Engineer: Which surface of the target, DNA topoisomerase IV from Flavobacteriaceae, does this antibody Fv cover?

Analyst: Several strands and their neighbouring loops, plus the edge of a helix. All structures and binding outcomes here are computed from models, not measured.

Engineer: The target sequence is: MSFKEGHFKTYLGERKDSSNLYRTKDLQIEYYRNQTDTFHIHWISNFEYELLKVNPKSKLDSIPFKVRITAIKNNYYKFRGAYQGSDFIQTGTTHIIQE

The starting Fv, numbered sequentially along each chain, is: VH: EVQLQQSGAELVKPGASVKLSCTASGFTSDINAYHWVKQRPEQGLEWIGRIDLNYGDIRYDPKFQGKATITADTSSNSAYLQVSSLTSEDTAVYYCARKDDIFIPLQYWGQGTSVTVSS VL: DIQMTQTTSSLSASLGDRVTISCRASQDIDESLNWYQQKPDGTVKLLIYYADNLQSGVPSRFSGSGSGTDYSLTISNLEQEDVATYFCQQDYSRLWTFGGGTKLEIK

Predicted starting complex, target first:
Amino acid sequence: MSFKEGHFKTYLGERKDSSNLYRTKDLQIEYYRNQTDTFHIHWISNFEYELLKVNPKSKLDSIPFKVRITAIKNNYYKFRGAYQGSDFIQTGTTHIIQE
Amino acid sequence: EVQLQQSGAELVKPGASVKLSCTASGFTSDINAYHWVKQRPEQGLEWIGRIDLNYGDIRYDPKFQGKATITADTSSNSAYLQVSSLTSEDTAVYYCARKDDIFIPLQYWGQGTSVTVSS
Amino acid sequence: DIQMTQTTSSLSASLGDRVTISCRASQDIDESLNWYQQKPDGTVKLLIYYADNLQSGVPSRFSGSGSGTDYSLTISNLEQEDVATYFCQQDYSRLWTFGGGTKLEIK
Repeated sequence: MSFKEGHFKTYLGERKDSSNLYRTKDLQIEYYRNQTDTFHIHWISNFEYELLKVNPKSKLDSIPFKVRITAIKNNYYKFRGAYQGSDFIQTGTTHIIQE
Repeated sequence: EVQLQQSGAELVKPGASVKLSCTASGFTSDINAYHWVKQRPEQGLEWIGRIDLNYGDIRYDPKFQGKATITADTSSNSAYLQVSSLTSEDTAVYYCARKDDIFIPLQYWGQGTSVTVSS
Repeated sequence: DIQMTQTTSSLSASLGDRVTISCRASQDIDESLNWYQQKPDGTVKLLIYYADNLQSGVPSRFSGSGSGTDYSLTISNLEQEDVATYFCQQDYSRLWTFGGGTKLEIK
């Protein structure tokens, strides 16, 4: 099972609603509350990747968001993520969406 | 060789303020944040707050708003905790602590600074 | 804010025993639960992070478990050096909180 390409939903932190995301080899396109954001995705390993916004519009947009996968289940993974250099960790889950 | 060195013990009068220091050395990650923790005699650990120098963000537990002030000086690799309007409730050991890996919590702790507010 | 409760404030055990220290969060913290050891001299160190990950240099007789709101630290084959106070701490929210601590003594 691959989490590197396809259609997914992500739940971040305490939020009850999800982001929809589409992954290709080099990009992740996210849809959240009528916002569309495109990120470069770079896999450091099978369990770590970084996201960097393609067209940054703020200082924070120019900082990579680093993700570590902490558990893999049948159709989802759990993760911890943080902006580079931040001491605050965000947790969440990313689920495969079958068409 | 990663170290957090804290300033020495303080004996202070009620109503005064005290400023404690914490100096970092040997850290290799790009995380630059200091956490402060209070421990009263025979009591548990209480998180006071933290300062994040990369993002210019300071956060306090509400119990310490107005009582504690966290500052830092990047040129000296140091953070400071000022405790104002001292009472006997402020008699405690104060620890600083830092992460050195983005995904591991407080890996390194200072030795603690004892503050005694004279009765 | 998220309250962390360690209902057992002190615990006596014998050398070689297996002891379990409990910690309960006031809400689901998604395994964002860490354990710290404070020796009698005041020295604090990280033992377990993210519920069940053993920190480098910590003996394997320490282990963590739990999910949701309920977490525990287990010490197997208790040794004299394990005399300490053990604190759970959550970093799920930006407002970090500690449990009240559990003091472990050897009888």

Does heavy-chain I102L + light-chain Y50N improve the fit?

Analyst: Yes, predicted binding improves, and the pair becomes the incumbent, the design to beat. In CDR-H3, L102 keeps target A82 and also reaches K66. In CDR-L2, N50 gives up target T70 but hydrogen-bonds to R80, as light-chain S32 now does. Two backbone hydrogen bonds disappear, and neither edit can take sole credit.

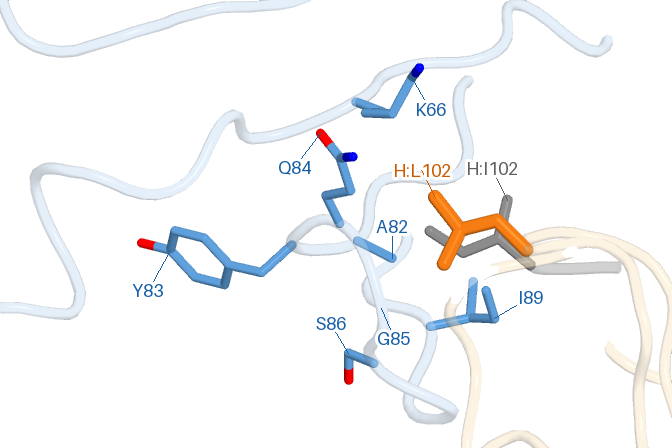
Heavy-chain I102L near target K66 and A82, with the old side chain gray, the new one orange and target residues blue. Here and below, any dashes link polar atoms that lie close in one sampled model; only those that persist from model to model count as bonds in the text.

Engineer: How does heavy-chain H35L + F103L stack up against the incumbent?

Analyst: Far behind in the prediction, with no reliable docking. H35 hydrogen-bonds to target D87, while F103 lies across K66, V67, R68, R80, G81 and I89. Leucine offers neither that bond nor a broad ring, so either loss could matter.

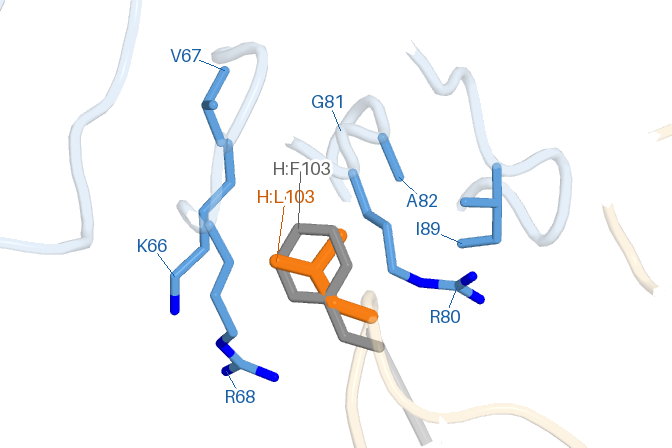
Heavy-chain F103L beside target K66, R68 and R80.

Engineer: Would ordering heavy-chain Y55Q + light-chain S32D give me a better binder?

Analyst: No, a much worse one is predicted. The edits remove a ring resting on target L60, I63 and S86 and a hydroxyl bonded to R80. The variant's placement is too uncertain to say what replaces them.

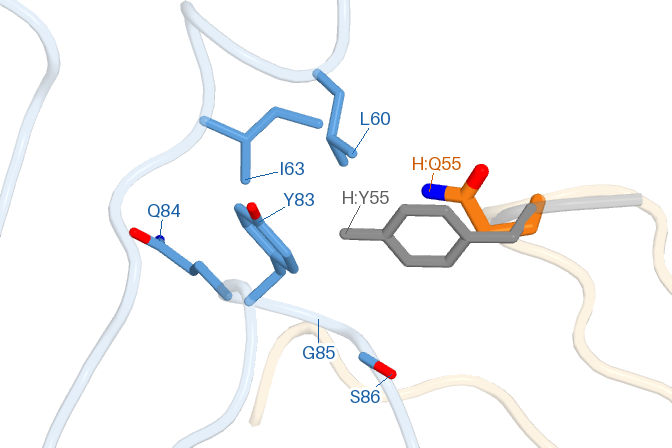
Heavy-chain Y55Q, overlaid on the earlier pose, near target L60, I63 and S86.

Engineer: Does heavy-chain H35F + F103Q weaken or strengthen binding?

Analyst: It sharply weakens predicted binding, leaving no trustworthy pose. Phenylalanine cannot supply the hydrogen bond to target D87, and glutamine probably covers the strands poorly.

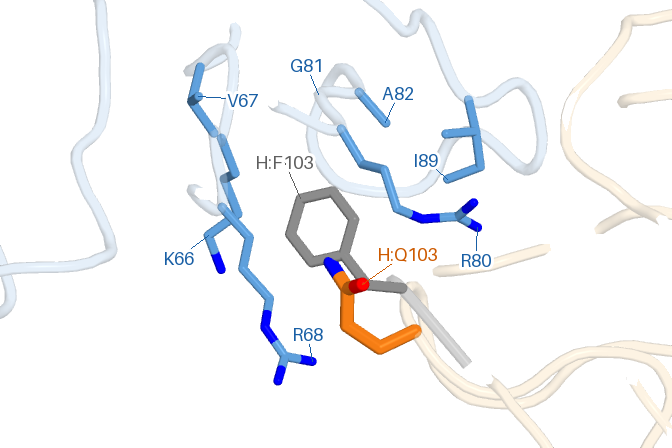
Heavy-chain F103Q beside target K66, R68 and R80.

Engineer: Does light-chain N50D improve complementarity?

Analyst: No, modelled binding is essentially unchanged, so N50 stays. A salt bridge replaces the hydrogen bond to target R80. The cost of stripping water from the charges may offset the attraction.

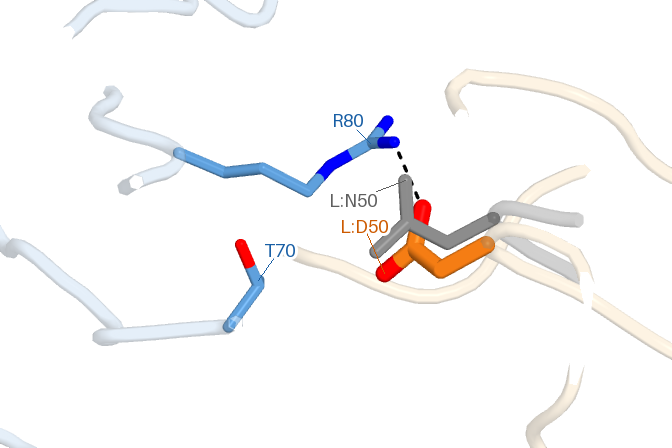
Light-chain N50D near target T70 and R80.

Engineer: Where does heavy-chain D30N + A33G + Y55L + K99P stand?

Analyst: Far behind the incumbent, by prediction. N30 only grazes target Q84, losing a hydrogen bond. G33 and P99 no longer touch D87, and L55 retains only S86. Despite new contacts elsewhere, the hold on this loop looks thinner.

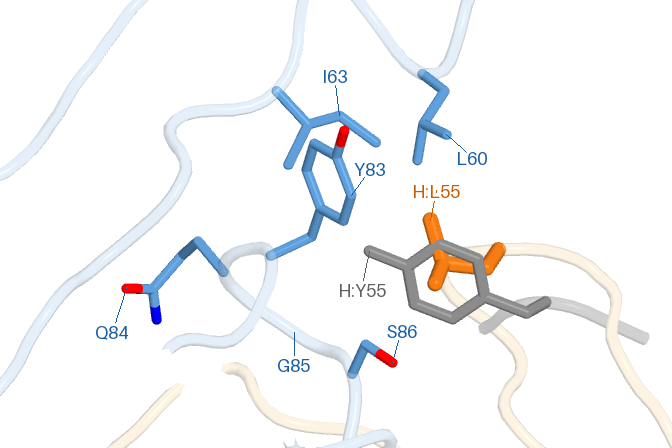
Heavy-chain Y55L near target L60, I63 and S86.

Engineer: Would heavy-chain F103W be a better binder to order?

Analyst: Yes, it is predicted to be, and it becomes the incumbent. Tryptophan keeps the phenylalanine's contacts and adds a hydrogen bond to target E48, although light-chain D91 loses a salt bridge with R80. The larger ring plausibly suits the long lysine and arginine side chains here.

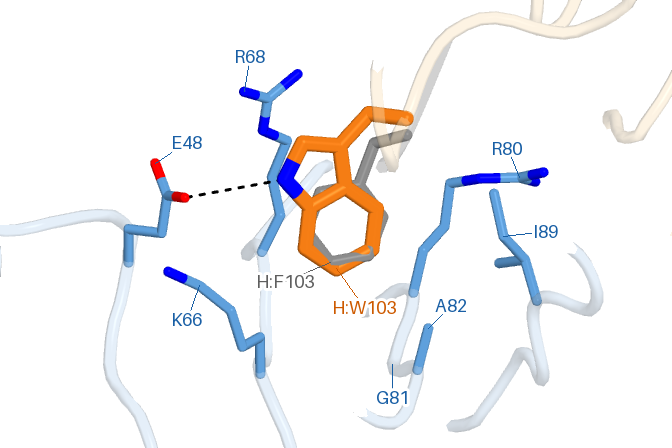
Heavy-chain F103W among target E48, K66, R68 and R80.

Engineer: Does light-chain D91L strengthen or weaken binding?

Analyst: It weakens it in the model. Neither side chain touches the target consistently, so direct contacts don't explain this. Light-chain D30 loses its hydrogen bond to target T91, which may reflect a shifted loop.

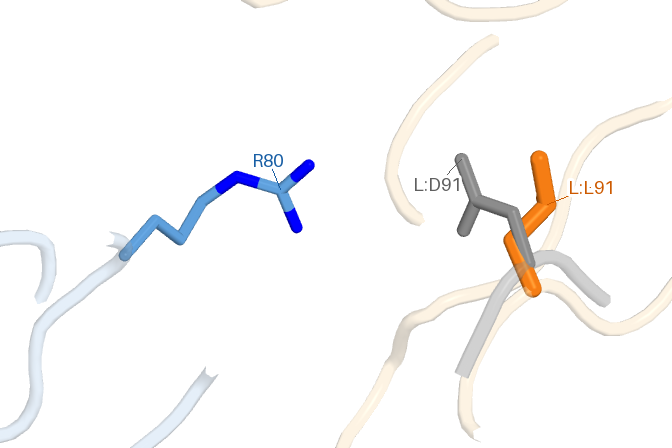
Light-chain D91L with target R80.

Engineer: Does heavy-chain D30N + Y55D + light-chain D30L + N50L improve the fit?

Analyst: No, predicted binding holds about steady, and the incumbent stays. Heavy-chain N30 loses the bond to target Q84, and D55 loses steady contact altogether. Light-chain L30 trades polar bonds to target K78 and T91 for packing along T91 to T93, while L50 adds T70. New packing may compensate for the losses.

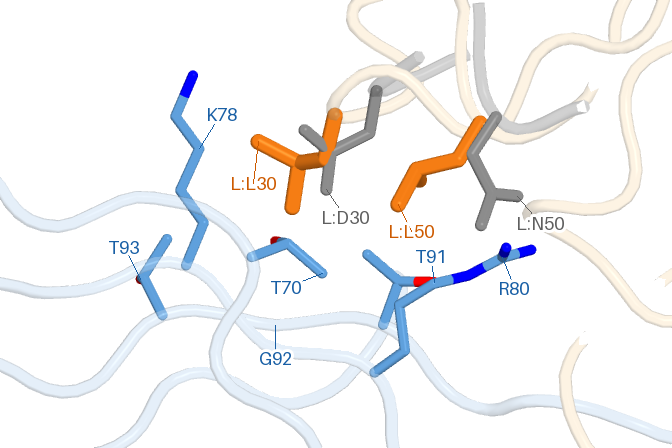
Light-chain D30L + N50L near target T70, K78, R80 and T91.

Engineer: How does heavy-chain I31V + light-chain N50L + D91N + R94K compare?

Analyst: It is predicted to trail the incumbent. V31, L50 and K94 keep their respective target partners G85, R80 and F88, and N91 makes no lasting contact. That leaves the drop unexplained, though both rounds replacing light-chain D91 fall behind.

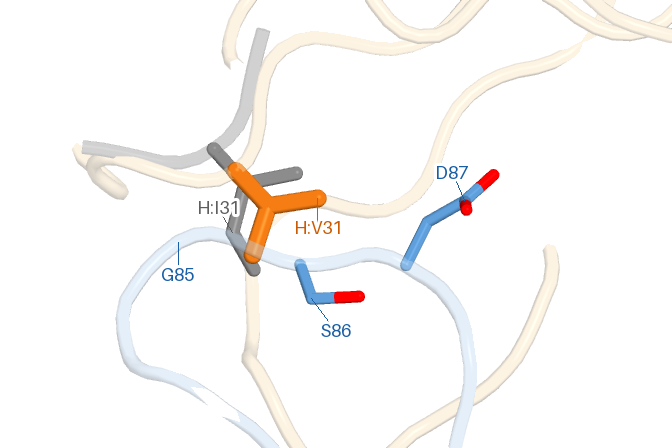
Heavy-chain I31V beside target G85, S86 and D87.

Engineer: Would ordering heavy-chain Y55G + L102F + light-chain Y92G + R94Y get me a better binder?

Analyst: No, expect a far worse one, with no convincing pose. The glycines remove rings that meet target L60, I63 and E14, while new rings might crowd A82 and F88. These effects cannot be separated.

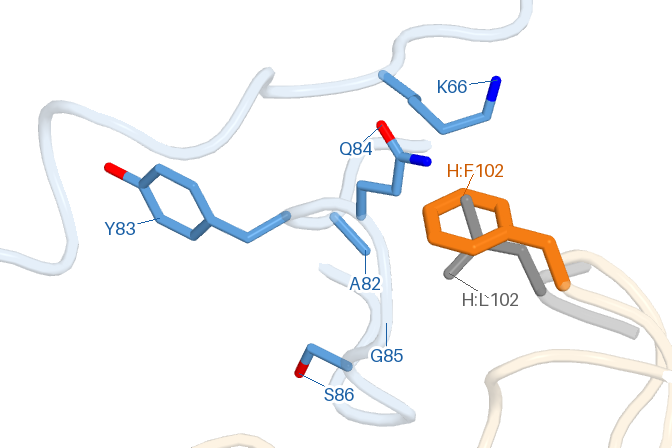
Heavy-chain L102F near target K66 and A82.

Engineer: Does heavy-chain D52N + Y55W + light-chain S32N + N50Y weaken or strengthen binding?

Analyst: It strengthens predicted binding, and all four edits carry forward. In CDR-H2, D52 sat near the like charge of target D87, whereas neutral N52 hydrogen-bonds to D87 and the G85 backbone. W55 gives up a backbone bond to target Q84 but extends its packing to Y83 and G85. Light-chain N32 loses the bond to target R80, while the restored Y50 bonds to T70. Relieved repulsion and wider packing are plausible causes, neither isolated.

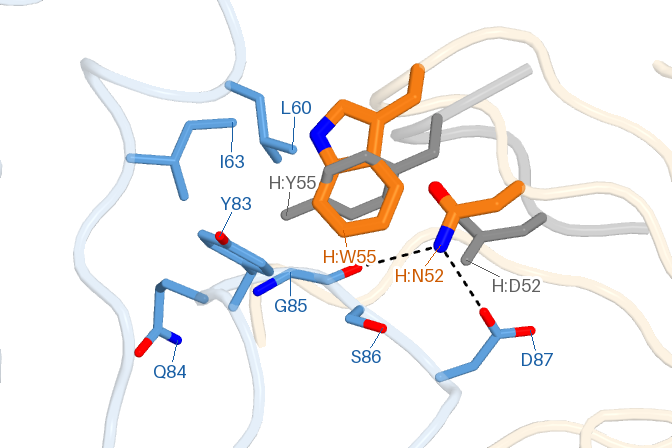
Heavy-chain Y55W + D52N near target L60, I63, Y83, G85 and D87.

Engineer: Does heavy-chain N52L + W103F + light-chain N32D + W96Y improve complementarity?

Analyst: No, modelled binding worsens greatly. L52 cannot make asparagine's hydrogen bonds, and heavy-chain H35 also lets go of target D87. F103 loses a backbone bond to target R80, and Y96 leaves F88. D32 gains a salt bridge with R80, apparently too little to compensate.

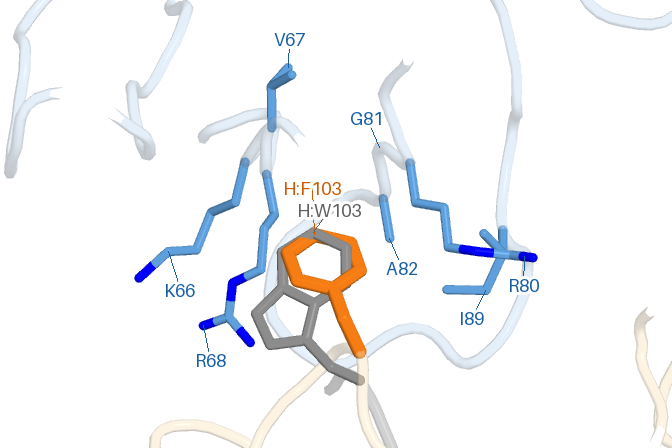
Heavy-chain W103F beside target K66, R68 and R80.

Engineer: How does light-chain Y50H stack up?

Analyst: Roughly level in the prediction, so Y50 stays. Histidine loses target T70 but still rests on R80, while light-chain E31 and N32 gain hydrogen bonds to R80. The neighbours seem able to compensate.

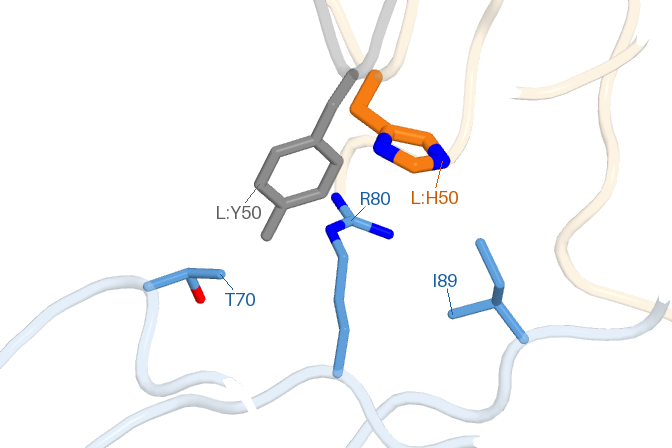
Light-chain Y50H near target T70 and R80.

Engineer: Would heavy-chain R50S + light-chain Y50W be a better order?

Analyst: No, it is a worse predicted binder. Serine gives up the salt bridge to target D87 and packing on F88, and heavy-chain N52 also loses its bond to D87. Heavy-chain R59 takes over the bridge, perhaps inadequately. Light-chain W50 swaps target T70 for R68.

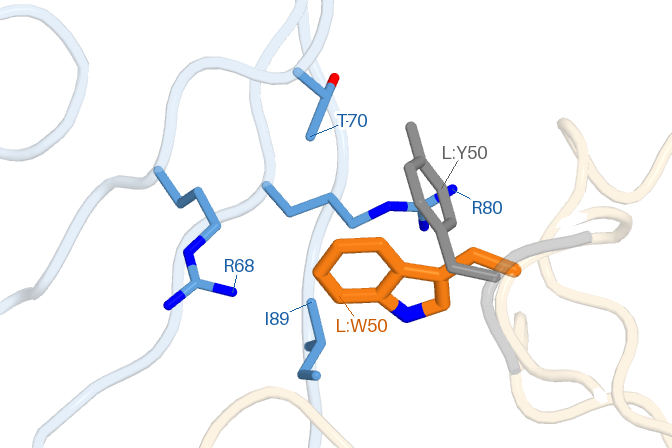
Light-chain Y50W near target R68, T70 and R80.

Engineer: Does heavy-chain R59T + light-chain Y92M strengthen or weaken binding?

Analyst: It weakens computed binding. The shorter T59 no longer reaches target F88, and M92 merely brushes E14, where tyrosine packed. Heavy-chain H35 loses its bond to target D87 too, which may contribute.

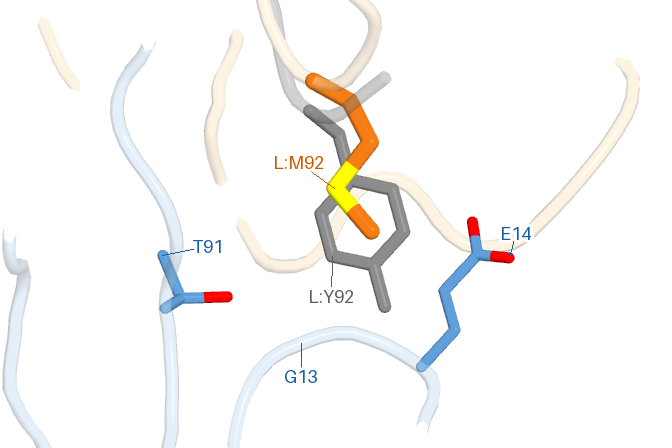
Light-chain Y92M near target G13 and E14.

Engineer: Does heavy-chain N54R + light-chain D30Y + N32F + Y92F improve the fit?

Analyst: No, predicted binding worsens. R54 loses the hydrogen bond to the target G85 backbone, and Y30 forfeits polar bonds to K78 and T91. F92 keeps target E14 and F32 packs against R80, I89 and T91, but that seemingly doesn't repay the losses.

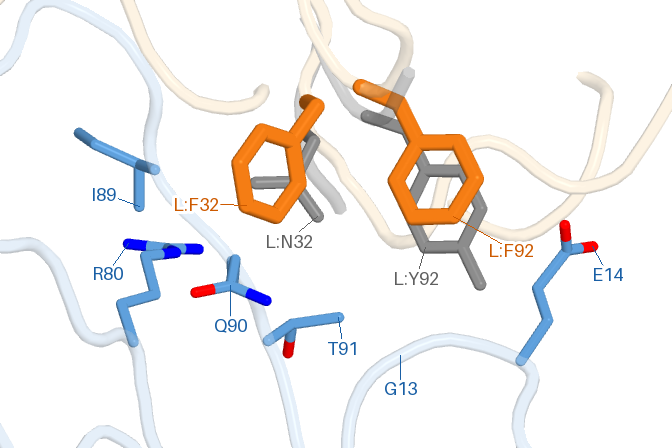
Light-chain Y92F + N32F near target E14, R80, I89 and T91.

Engineer: Where does heavy-chain L102R + W103Y stand?

Analyst: Far behind by prediction, without a dependable pose. Arginine puts positive charge where leucine met target K66 and A82, and tyrosine shrinks the ring over the strands. Charge repulsion is a reasonable but unconfirmed explanation.

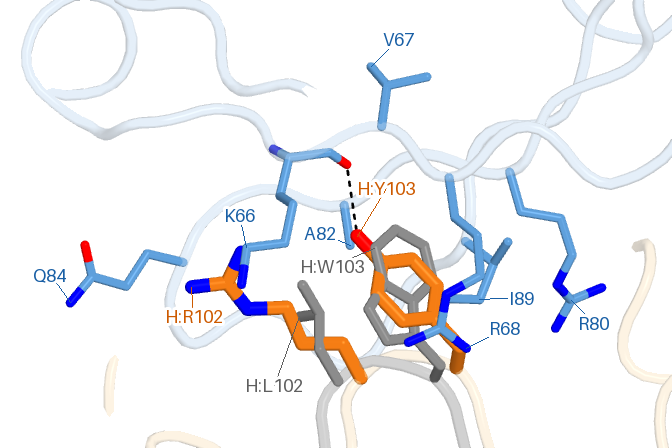
Heavy-chain W103Y + L102R near target K66, R68, R80 and A82.

Engineer: Which design is best overall?

Analyst: The round 12 incumbent, predicted to bind far better than the start. It carries heavy-chain D52N + Y55W + I102L + F103W and light-chain S32N, with light-chain position 50 back at tyrosine: VH: EVQLQQSGAELVKPGASVKLSCTASGFTSDINAYHWVKQRPEQGLEWIGRINLNWGDIRYDPKFQGKATITADTSSNSAYLQVSSLTSEDTAVYYCARKDDLWIPLQYWGQGTSVTVSS VL: DIQMTQTTSSLSASLGDRVTISCRASQDIDENLNWYQQKPDGTVKLLIYYADNLQSGVPSRFSGSGSGTDYSLTISNLEQEDVATYFCQQDYSRLWTFGGGTKLEIK

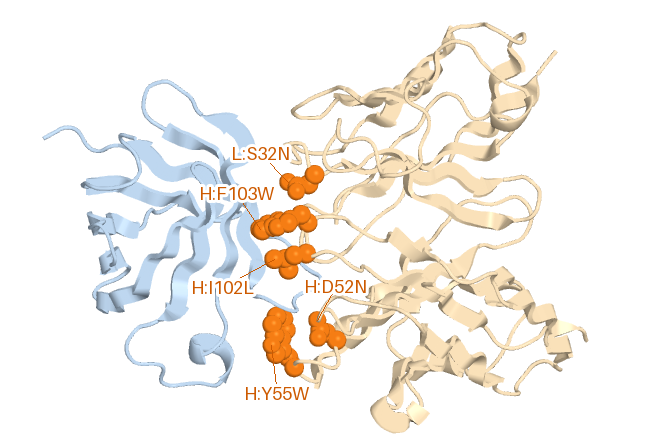
The final complex, with the target pale blue, the binder pale orange and changed side chains as orange spheres.

Engineer: What does this target want from a binder?

Analyst: The predictions favor tryptophan at heavy-chain 103 across target K66, R68 and R80, with leucine beside it at 102. Only the tryptophan's gain is isolated, and its bond to E48 does not persist in the final model. Around the target's G85 to F88 loop, they favor hydrogen-bonding heavy-chain H35, N52 and N54 and positive R50. A broad ring at heavy-chain 55 appears to suit target L60 and I63, though one variant stays level without it.

Light-chain 50 tolerates several side chains, and adding a salt bridge from there to target R80 brings no predicted gain. The models argue against replacing light-chain D91 and, more tentatively because those edits come in groups, against shrinking heavy-chain 103, putting positive charge at 102, or stripping target D87 of its polar partners.